The surface that this nanobody covered was a hollow rich in aromatic side chains, bordered by strands and by loops bearing several acidic groups. It belonged to the FKBP-type domain of FkpA, a peptidyl-prolyl cis-trans isomerase from Buchnera aphidicola subsp. Schizaphis graminum. All structures and binding effects described here were computed, not measured. Numbering runs sequentially along each chain, without an antibody scheme.

Target sequence: NAEITVHYKGSLINGTEFDSSYKRGKPITLMLKDVILGWQEGLKYIKKGGKIKLIIPPNLGYGSNRINEIPANSILIFDIELLDIKNI

Starting nanobody: DVQLVESGGGLVQAGGSLRVSCAASGRTSSIKAMGWFRQAPGKEREFVAAIIWSSGDTYYADSVKGRFTISRDSAKNTVYLQMNSLKPEDTAVYYCAAAVKLIGFILDRESRYQYWGQGTQVTVSS

Computed backbone of the complex, before any changes:
């Protein structure tokens, strides 16, 4: 299992930003297995220090769940900077 | 699915310390993060602290940094908030919250948590 440390920004297709580690002023560390499927698949293509833009269909994101400012069946756009990755 | 029960609230003098606890039961294996929020009379509920369950990474509101510490005991499915150097403005009902799905990773918003406890009163006398 991998532990990742990232900076990221999440937005909807219409440009509405719903999440940003940059606005909190620090990166987040979490287990890869605990993130949405779109992140798990997408982060296979970058290494420590890399950046990627992921366009995530609903079935790899939050699906039919409406979550505050994120409508059900939303396409998610994440800009992710992988700062560290460790196998645990 | 997940039930949260806070305990440990009470009356404490300014400058003192208090530790509150939140025990989770039910489908606790689904917990991805836990947090503490507080609500003073007449105010909106505000974020206090959060912890990512698997990594132990912690987050704090600016108003409590350096004074409060969130920690967890994974074996007991319990999260703790150690509150030191308490001030009268820390007086509030403290609520425990659990996220079973990480929706983005902003842990300082109520909308990111799916389960909530009933709260425990903390009163700091001057």
């Amino acid at each position: 299992n991998a532990e990742i440390t990232v900076h990221y920004k999440g937005s909807l297709i219409n440009g509405t930003e719903f999440d940003s580690s940059y606005k909190r002023g620090k990166p987040i560390t979490l287990m890869l297995k605990d993130v949405i499927l779109g992140w798990q698949e997408g982060l296979k293509y970058i290494k420590k220090g890399g950046k990627i833009k992921l366009i995530i269909p609903p079935n790899l994101g939050y699906g039919s769940n409406r979550i505050n400012e994120i409508p059900a069946n939303s396409i998610l756009i994440f800009d992710i900077e992988l700062l560290d990755i460790k196998n645990i | 699915d997940v039930q949260l029960v806070e305990s440990g609230g009470g009356l404490v003098q300014a400058g003192g310390s208090l530790r509150v606890s939140c025990a989770a039961s039910g489908r606790t294996s689904s917990i991805k993060a836990m947090g503490w929020f507080r609500q003073a009379p007449g105010k909106e509920r505000e974020f206090v602290a959060a912890i990512i369950w698997s990594s132990g990474d912690t987050y704090y509101a600016d108003s409590v940094k350096g004074r409060f510490t969130i920690s967890r005991d994974s074996a007991k499915n319990t999260v703790y908030l150690q509150m030191n150097s308490l001030k009268p403005e820390d007086t509030a009902v403290y609520y425990c919250a659990a996220a079973v799905k990480l929706i983005g990773f902003i842990l300082d918003r109520e909308s990111r948590y799916q389960y909530w406890g009933q709260g425990t009163q903390v009163t700091v006398s001057s």

At the outset, the binder's CDR3 placed Phe105 among target Tyr8, Ile28, Leu30, Val35 and Trp39, while its Ile103 lay against target Tyr62 and Ile67. CDR2 followed the target from Lys26 to Met31, and Lys32 of CDR1 formed a salt bridge with target Asp34. Each mutant was made from, and compared with, the best design so far, called the parent.

S54N, in CDR2, was predicted to be harmless but no improvement. Like serine, asparagine rested against target Met31 and hydrogen-bonded to Asp34. Either small polar side chain apparently served, and the parent kept serine.

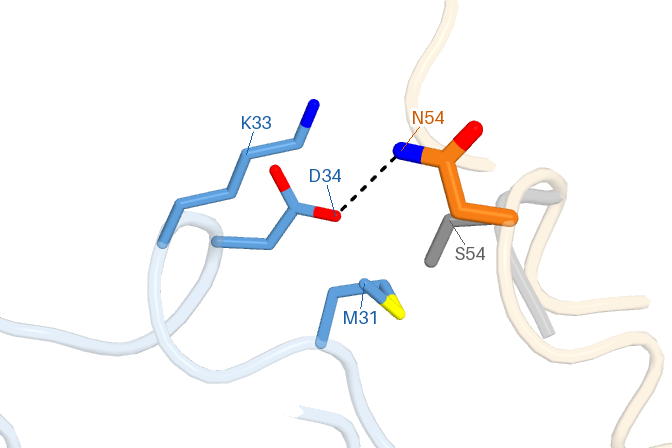
S54N near target Met31, Lys33 and Asp34, with the old side chain gray, the new one orange and target residues blue. The close-ups each come from a single predicted structure, whose polar contacts are dashed; the text follows the consensus of the predictions, so the two can differ.

With S54I, predicted affinity fell. The mutant could not be placed reliably on the target. Isoleucine has no side-chain hydrogen-bond donor, so it probably deprived target Asp34 of a partner that serine and asparagine both supplied.

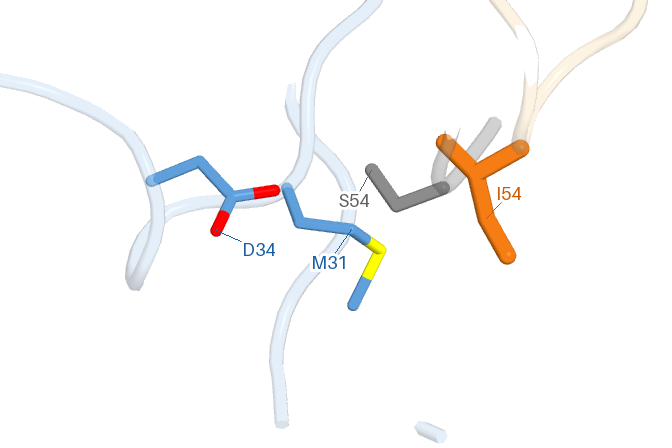
S54I beside target Met31 and Asp34.

K32E+L102I+S111G ranked lower than the parent, and its binding geometry was uncertain. Glutamate replaced the binder lysine paired with target Asp34, inviting repulsion, while glycine removed the hydroxyl available to target Asn68. The binder's Leu102 had only grazed the target. The blame could not be assigned to any one swap.

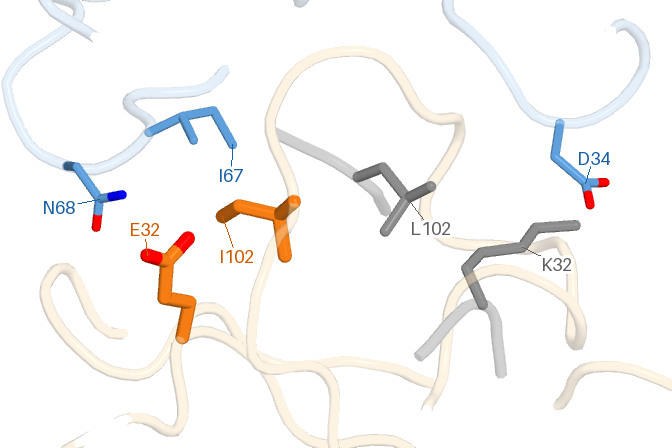
L102I and K32E, with target Asp34, Ile67 and Asn68.

L102R, in CDR3, was expected to be a much stronger binder. Where leucine had skimmed the surface, arginine lay along target Asp34, Val35, Ile36 and Leu37. The binder's neighboring Ile103 left target Tyr62 and Ile67 for Leu30, and its backbone hydrogen-bonded to those of Asp34 and Ile36. A long, positive side chain beside this acidic stretch seemed to have reseated the loop. The mutant became the parent.

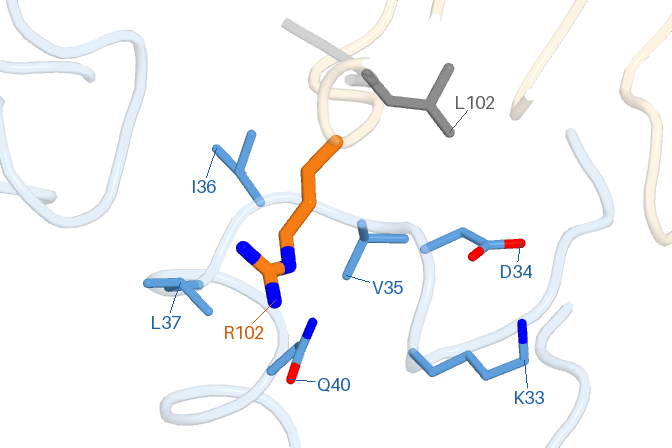
L102R with target Lys33 through Leu37 and Gln40, the old binder laid onto the new pose.

D57L+G104L scored far below this parent and yielded no dependable complex. The binder's Asp57 had formed a salt bridge with target Lys26 and a hydrogen bond to the Thr29 backbone, neither possible for a leucine side chain. The other leucine added bulk where the binder's Gly104 backbone had bonded to target Tyr62. Either could have been costly.

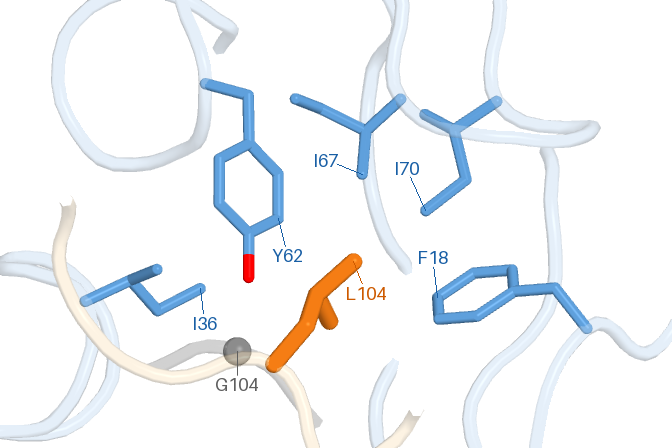
G104L among target Phe18, Ile36, Tyr62, Ile67 and Ile70.

Predicted affinity fell sharply with K32R+G104K+I106V, for which no trustworthy pose emerged. Arginine preserved the charge facing target Asp34, and valine shortened a side chain that had touched target Phe18, Asp19 and Tyr62. Lysine at binder position 104, bringing charge toward the aromatic hollow, was the most drastic change, though its effect was not isolated.

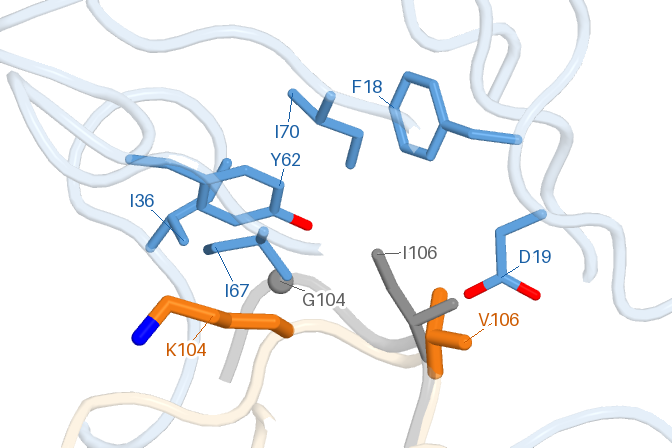
I106V and G104K near target Phe18, Asp19, Ile36 and Tyr62.

S54N+G104P+I106E was predicted to be helpful. Proline retained glycine's backbone hydrogen bond to target Tyr62 and added nonpolar contact with Tyr8, Trp39 and Phe78, a plausible fit for an enzyme that acts on prolines. The binder's Asn54 hydrogen-bonded to target Asp34, and its Arg102 now bonded to the target backbone at Lys33 and Val35. Glutamate, less favorably, sat near the like charges of target Asp19 and Glu69. The contacts pointed to proline without proving it responsible, and all three swaps passed into the new parent.

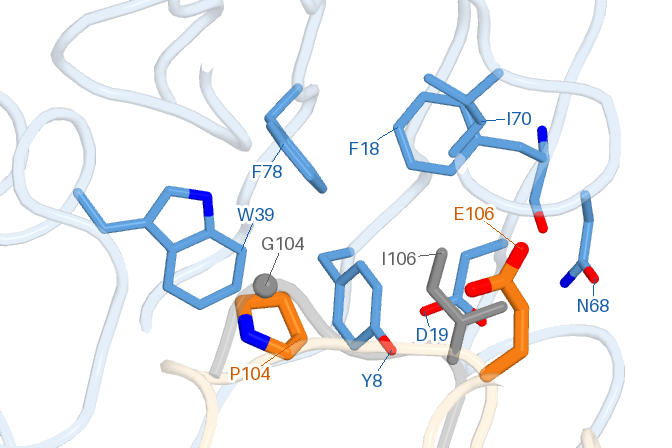
I106E and G104P with target Tyr8, Phe18, Asp19, Trp39 and Phe78.

K32H+R102W ranked far lower, with no pose that could be trusted. Tryptophan could hardly reproduce the bonds from arginine's flexible tip to the backbone of target Lys33 and Val35. Histidine was also shorter than the lysine that had touched target Asp34, and usually uncharged. Together the swaps withdrew positive charge from around that aspartate.

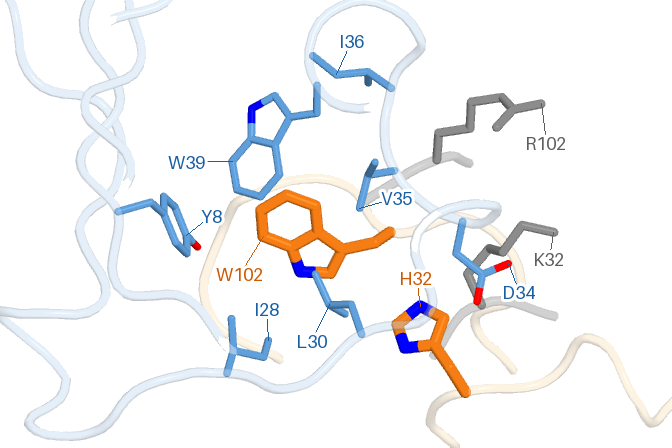
R102W and K32H with target Leu30, Asp34, Val35, Ile36 and Trp39.

N54S+R102G+P104V was expected to be a far weaker binder, and its placement was unresolved. Serine had served at binder position 54 before, so the likelier causes were the loss of arginine's grip on target Lys33 through Ile36 and of the proline ring in the hollow.

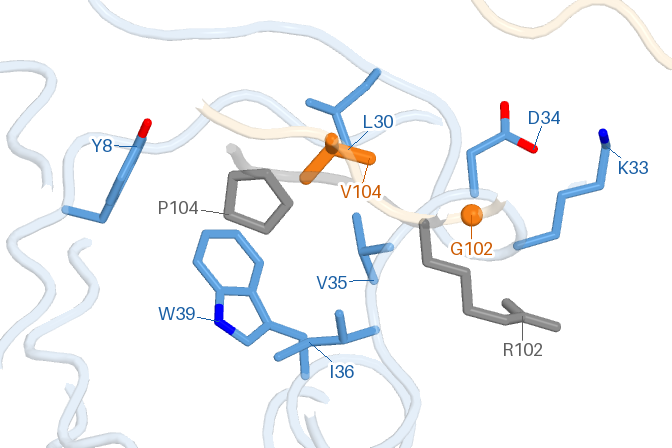
P104V and R102G with target Tyr8, Lys33 through Ile36, and Trp39.

K32Y+Y59E+P104R was predicted to be very harmful. No reliable complex was obtained, but the parent's contacts suggested several liabilities. Arginine brought length and charge to proline's place among the target's aromatic rings, glutamate replaced a ring lying against target Arg24, Lys26 and Ile28, and tyrosine removed a positive charge beside target Asp34.

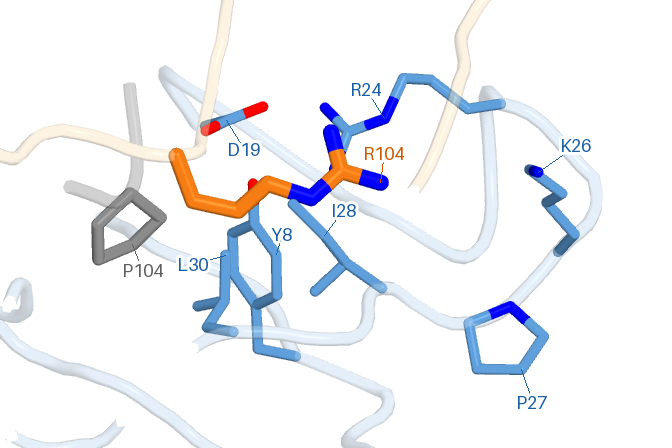
P104R with target Tyr8, Asp19, Arg24, Ile28 and Leu30, the mutant laid onto the parent's pose.

F105D+E106K left predicted affinity about unchanged. The binder's Phe105, originally deep in the interface, by now only brushed the target. Aspartate there hydrogen-bonded to target Asn68 and touched Ile67, but approached the like charge of Asp19. Lysine turned repulsion from target Glu69 into a salt bridge. Gains and losses may have canceled, and the parent was retained.

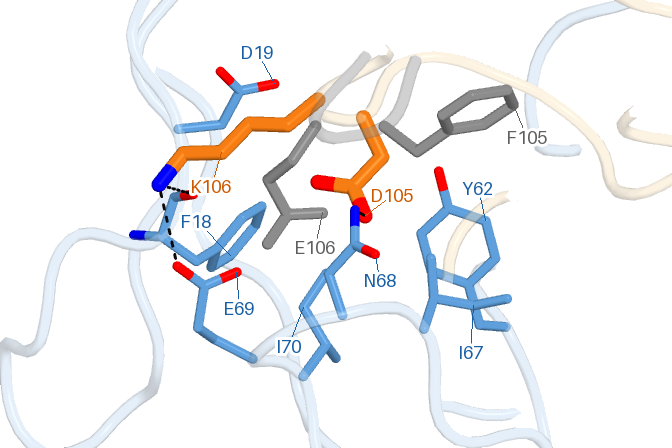
E106K and F105D near target Phe18, Asp19, Ile67, Asn68 and Glu69.

R102G on its own scored below the parent. Glycine made only faint contact with the target, losing arginine's hydrogen bonds to the backbone of Lys33 and Val35, and the binder's Ile103 lost contact with target Asp34. This single swap supported the view that arginine's side chain anchored the loop.

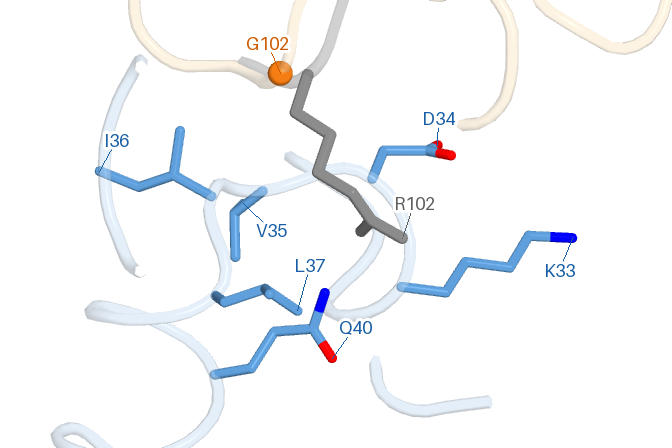
R102G beside target Lys33 through Leu37 and Gln40.

I52M+E106K was predicted to be harmful. In CDR2, isoleucine had touched both target Ile28 and Leu30, whereas methionine reached only Leu30. Lysine rested against target Asp19, this time without the salt bridge to Glu69. Poorer nonpolar fit at binder position 52 was a reasonable explanation, though neither swap was tested alone.

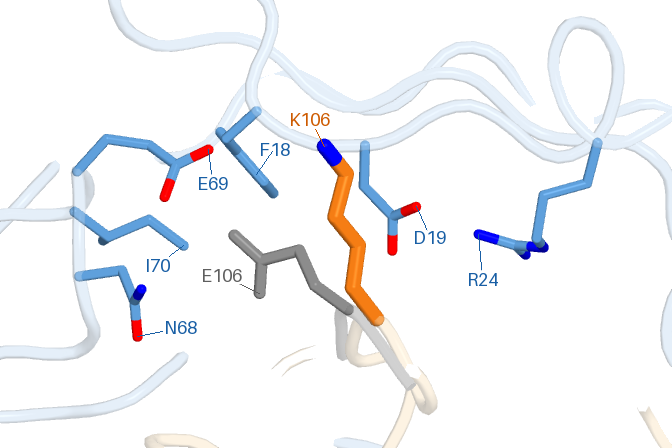
E106K with target Phe18, Asp19, Arg24, Asn68 and Glu69.

Predicted affinity rose with Y59F+I103P. Phenylalanine stayed against target Lys26 and Ile28, giving up tyrosine's contact with Arg24. Proline preserved isoleucine's contacts with target Leu30, Asp34 and Val35 and the backbone bond to Ile36, but, lacking an amide hydrogen, lost the one to Asp34. Meanwhile the binder's Arg102 gained a bond to the Asp34 backbone, and its Pro104 reached target Ile36. Consecutive prolines may have stiffened the loop in a suitable shape, although the credit could not be divided between the swaps. Both were carried forward.

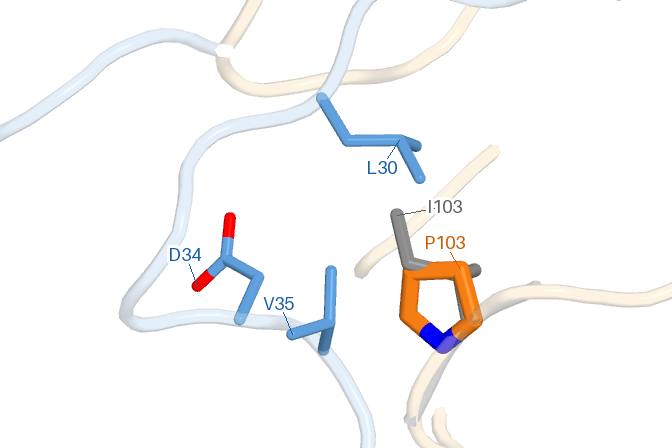
I103P against target Leu30, Asp34 and Val35.

I52D+F59Y+P103V ranked far below the new parent and had no well-defined pose. Tyrosine merely restored an earlier residue. Aspartate, however, put a charge against nonpolar target Ile28 and Leu30, and valine released proline's constraint on the CDR3 backbone. Either or both might have accounted for the drop.

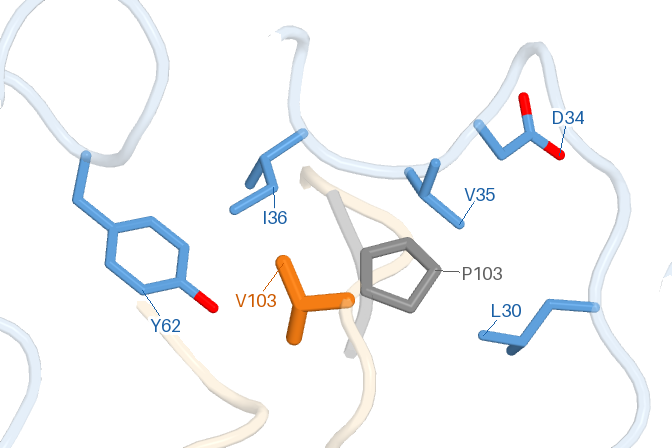
P103V with target Leu30, Asp34, Val35, Ile36 and Tyr62.

P104V alone was expected to make a much weaker binder. Proline had met target Tyr8, Ile36, Trp39 and Phe78 and bonded through its backbone to Tyr62, whereas valine touched only Leu30. The binder's Arg102 and Lys32 also lost interactions with target Asp34. Since valine is nonpolar and similar in size, proline's ring shape and restricted backbone appeared to be what mattered.

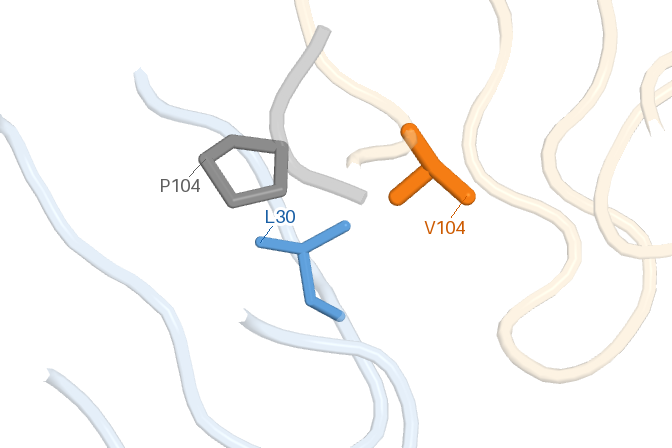
P104V beside target Leu30, the old binder laid onto the new pose.

E106Q scored about level with the parent and was not kept. Glutamine removed the like charge near target Asp19 and Glu69, stayed against Asp19 and added a hydrogen bond to the Phe18 backbone. These contacts did not explain the absence of a gain.

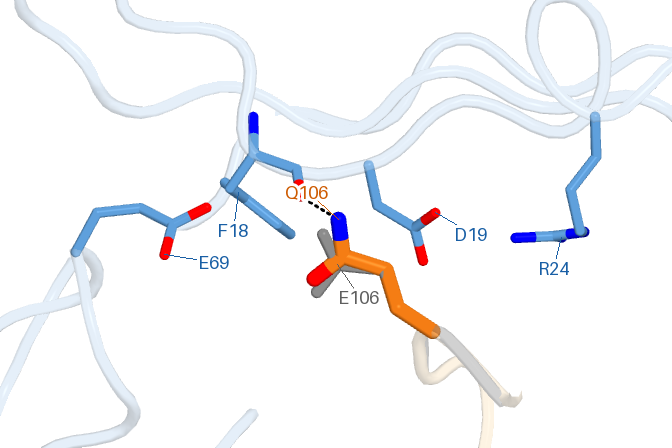
E106Q near target Phe18, Asp19, Arg24 and Glu69.

With D57E+F59L+S111L, predicted affinity fell steeply and the pose became uncertain. Glutamate kept the charge but lengthened a side chain fitted to target Lys26 and Thr29. One leucine replaced the flat ring against target Lys26 and Ile28, and the other removed the hydroxyl available to target Asn68. Their separate costs remained unknown.

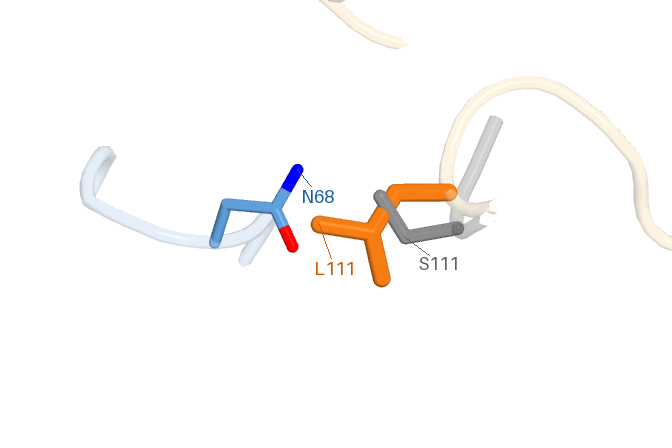
S111L beside target Asn68, the mutant laid onto the parent's pose.

P103V+P104I was predicted to be strongly harmful. Both new side chains lay against target Tyr62, abandoning the prolines' contacts with the Asp34 loop and the floor of the hollow. The binder's Phe105 now touched target Leu30, but this evidently did not compensate. Branched nonpolar residues again seemed poor substitutes for proline here.

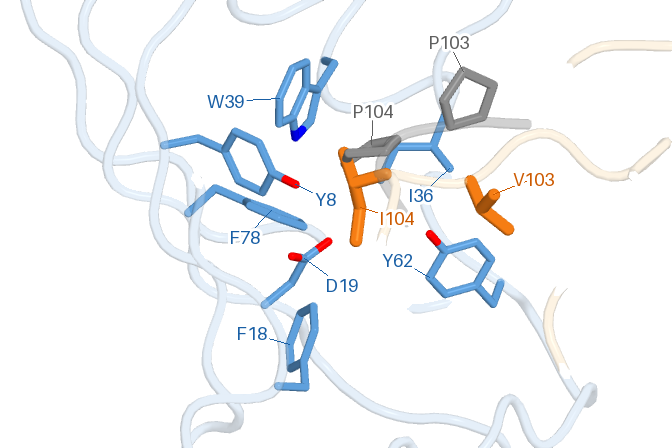
P104I and P103V with target Tyr8, Ile36, Trp39, Tyr62 and Phe78.

The best design overall carried S54N+Y59F+L102R+I103P+G104P+I106E. It ranked far above the starting nanobody, and its interface was predicted with confidence.

Final nanobody: DVQLVESGGGLVQAGGSLRVSCAASGRTSSIKAMGWFRQAPGKEREFVAAIIWNSGDTFYADSVKGRFTISRDSAKNTVYLQMNSLKPEDTAVYYCAAAVKRPPFELDRESRYQYWGQGTQVTVSS

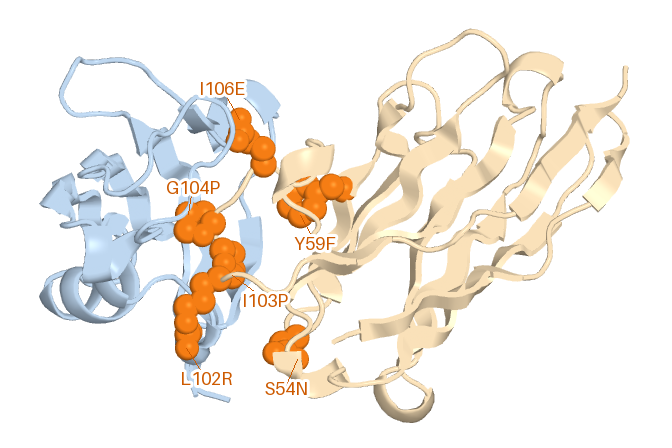
The whole final complex, target pale blue and binder pale orange, with side chains that differ from the start as orange spheres.

Above all, the predictions favored Arg102, Pro103 and Pro104 in the binder's CDR3. Position 102 called for a long, positive hydrogen-bond donor along target Lys33 through Ile36, and position 104 for a proline ring among target Tyr8, Trp39 and Phe78. Single swaps supported both choices, while proline at 103, against target Leu30 and Val35, was supported only in combination.

In CDR2, the predictions favored a small polar donor at 54, facing target Asp34. Less directly, they favored a branched nonpolar residue at 52, aspartate at 57 and an aromatic ring at 59, along target Lys26 through Leu30. Elsewhere, the best design kept Lys32 paired with target Asp34 and Ser111 bonded to target Asn68. Binder positions 105 and 106 appeared more forgiving, and tidying their charges brought no predicted gain. The changes to avoid were stripping the side chain from 102, making 54 hydrophobic, and replacing Pro104, even with a nonpolar residue of similar size.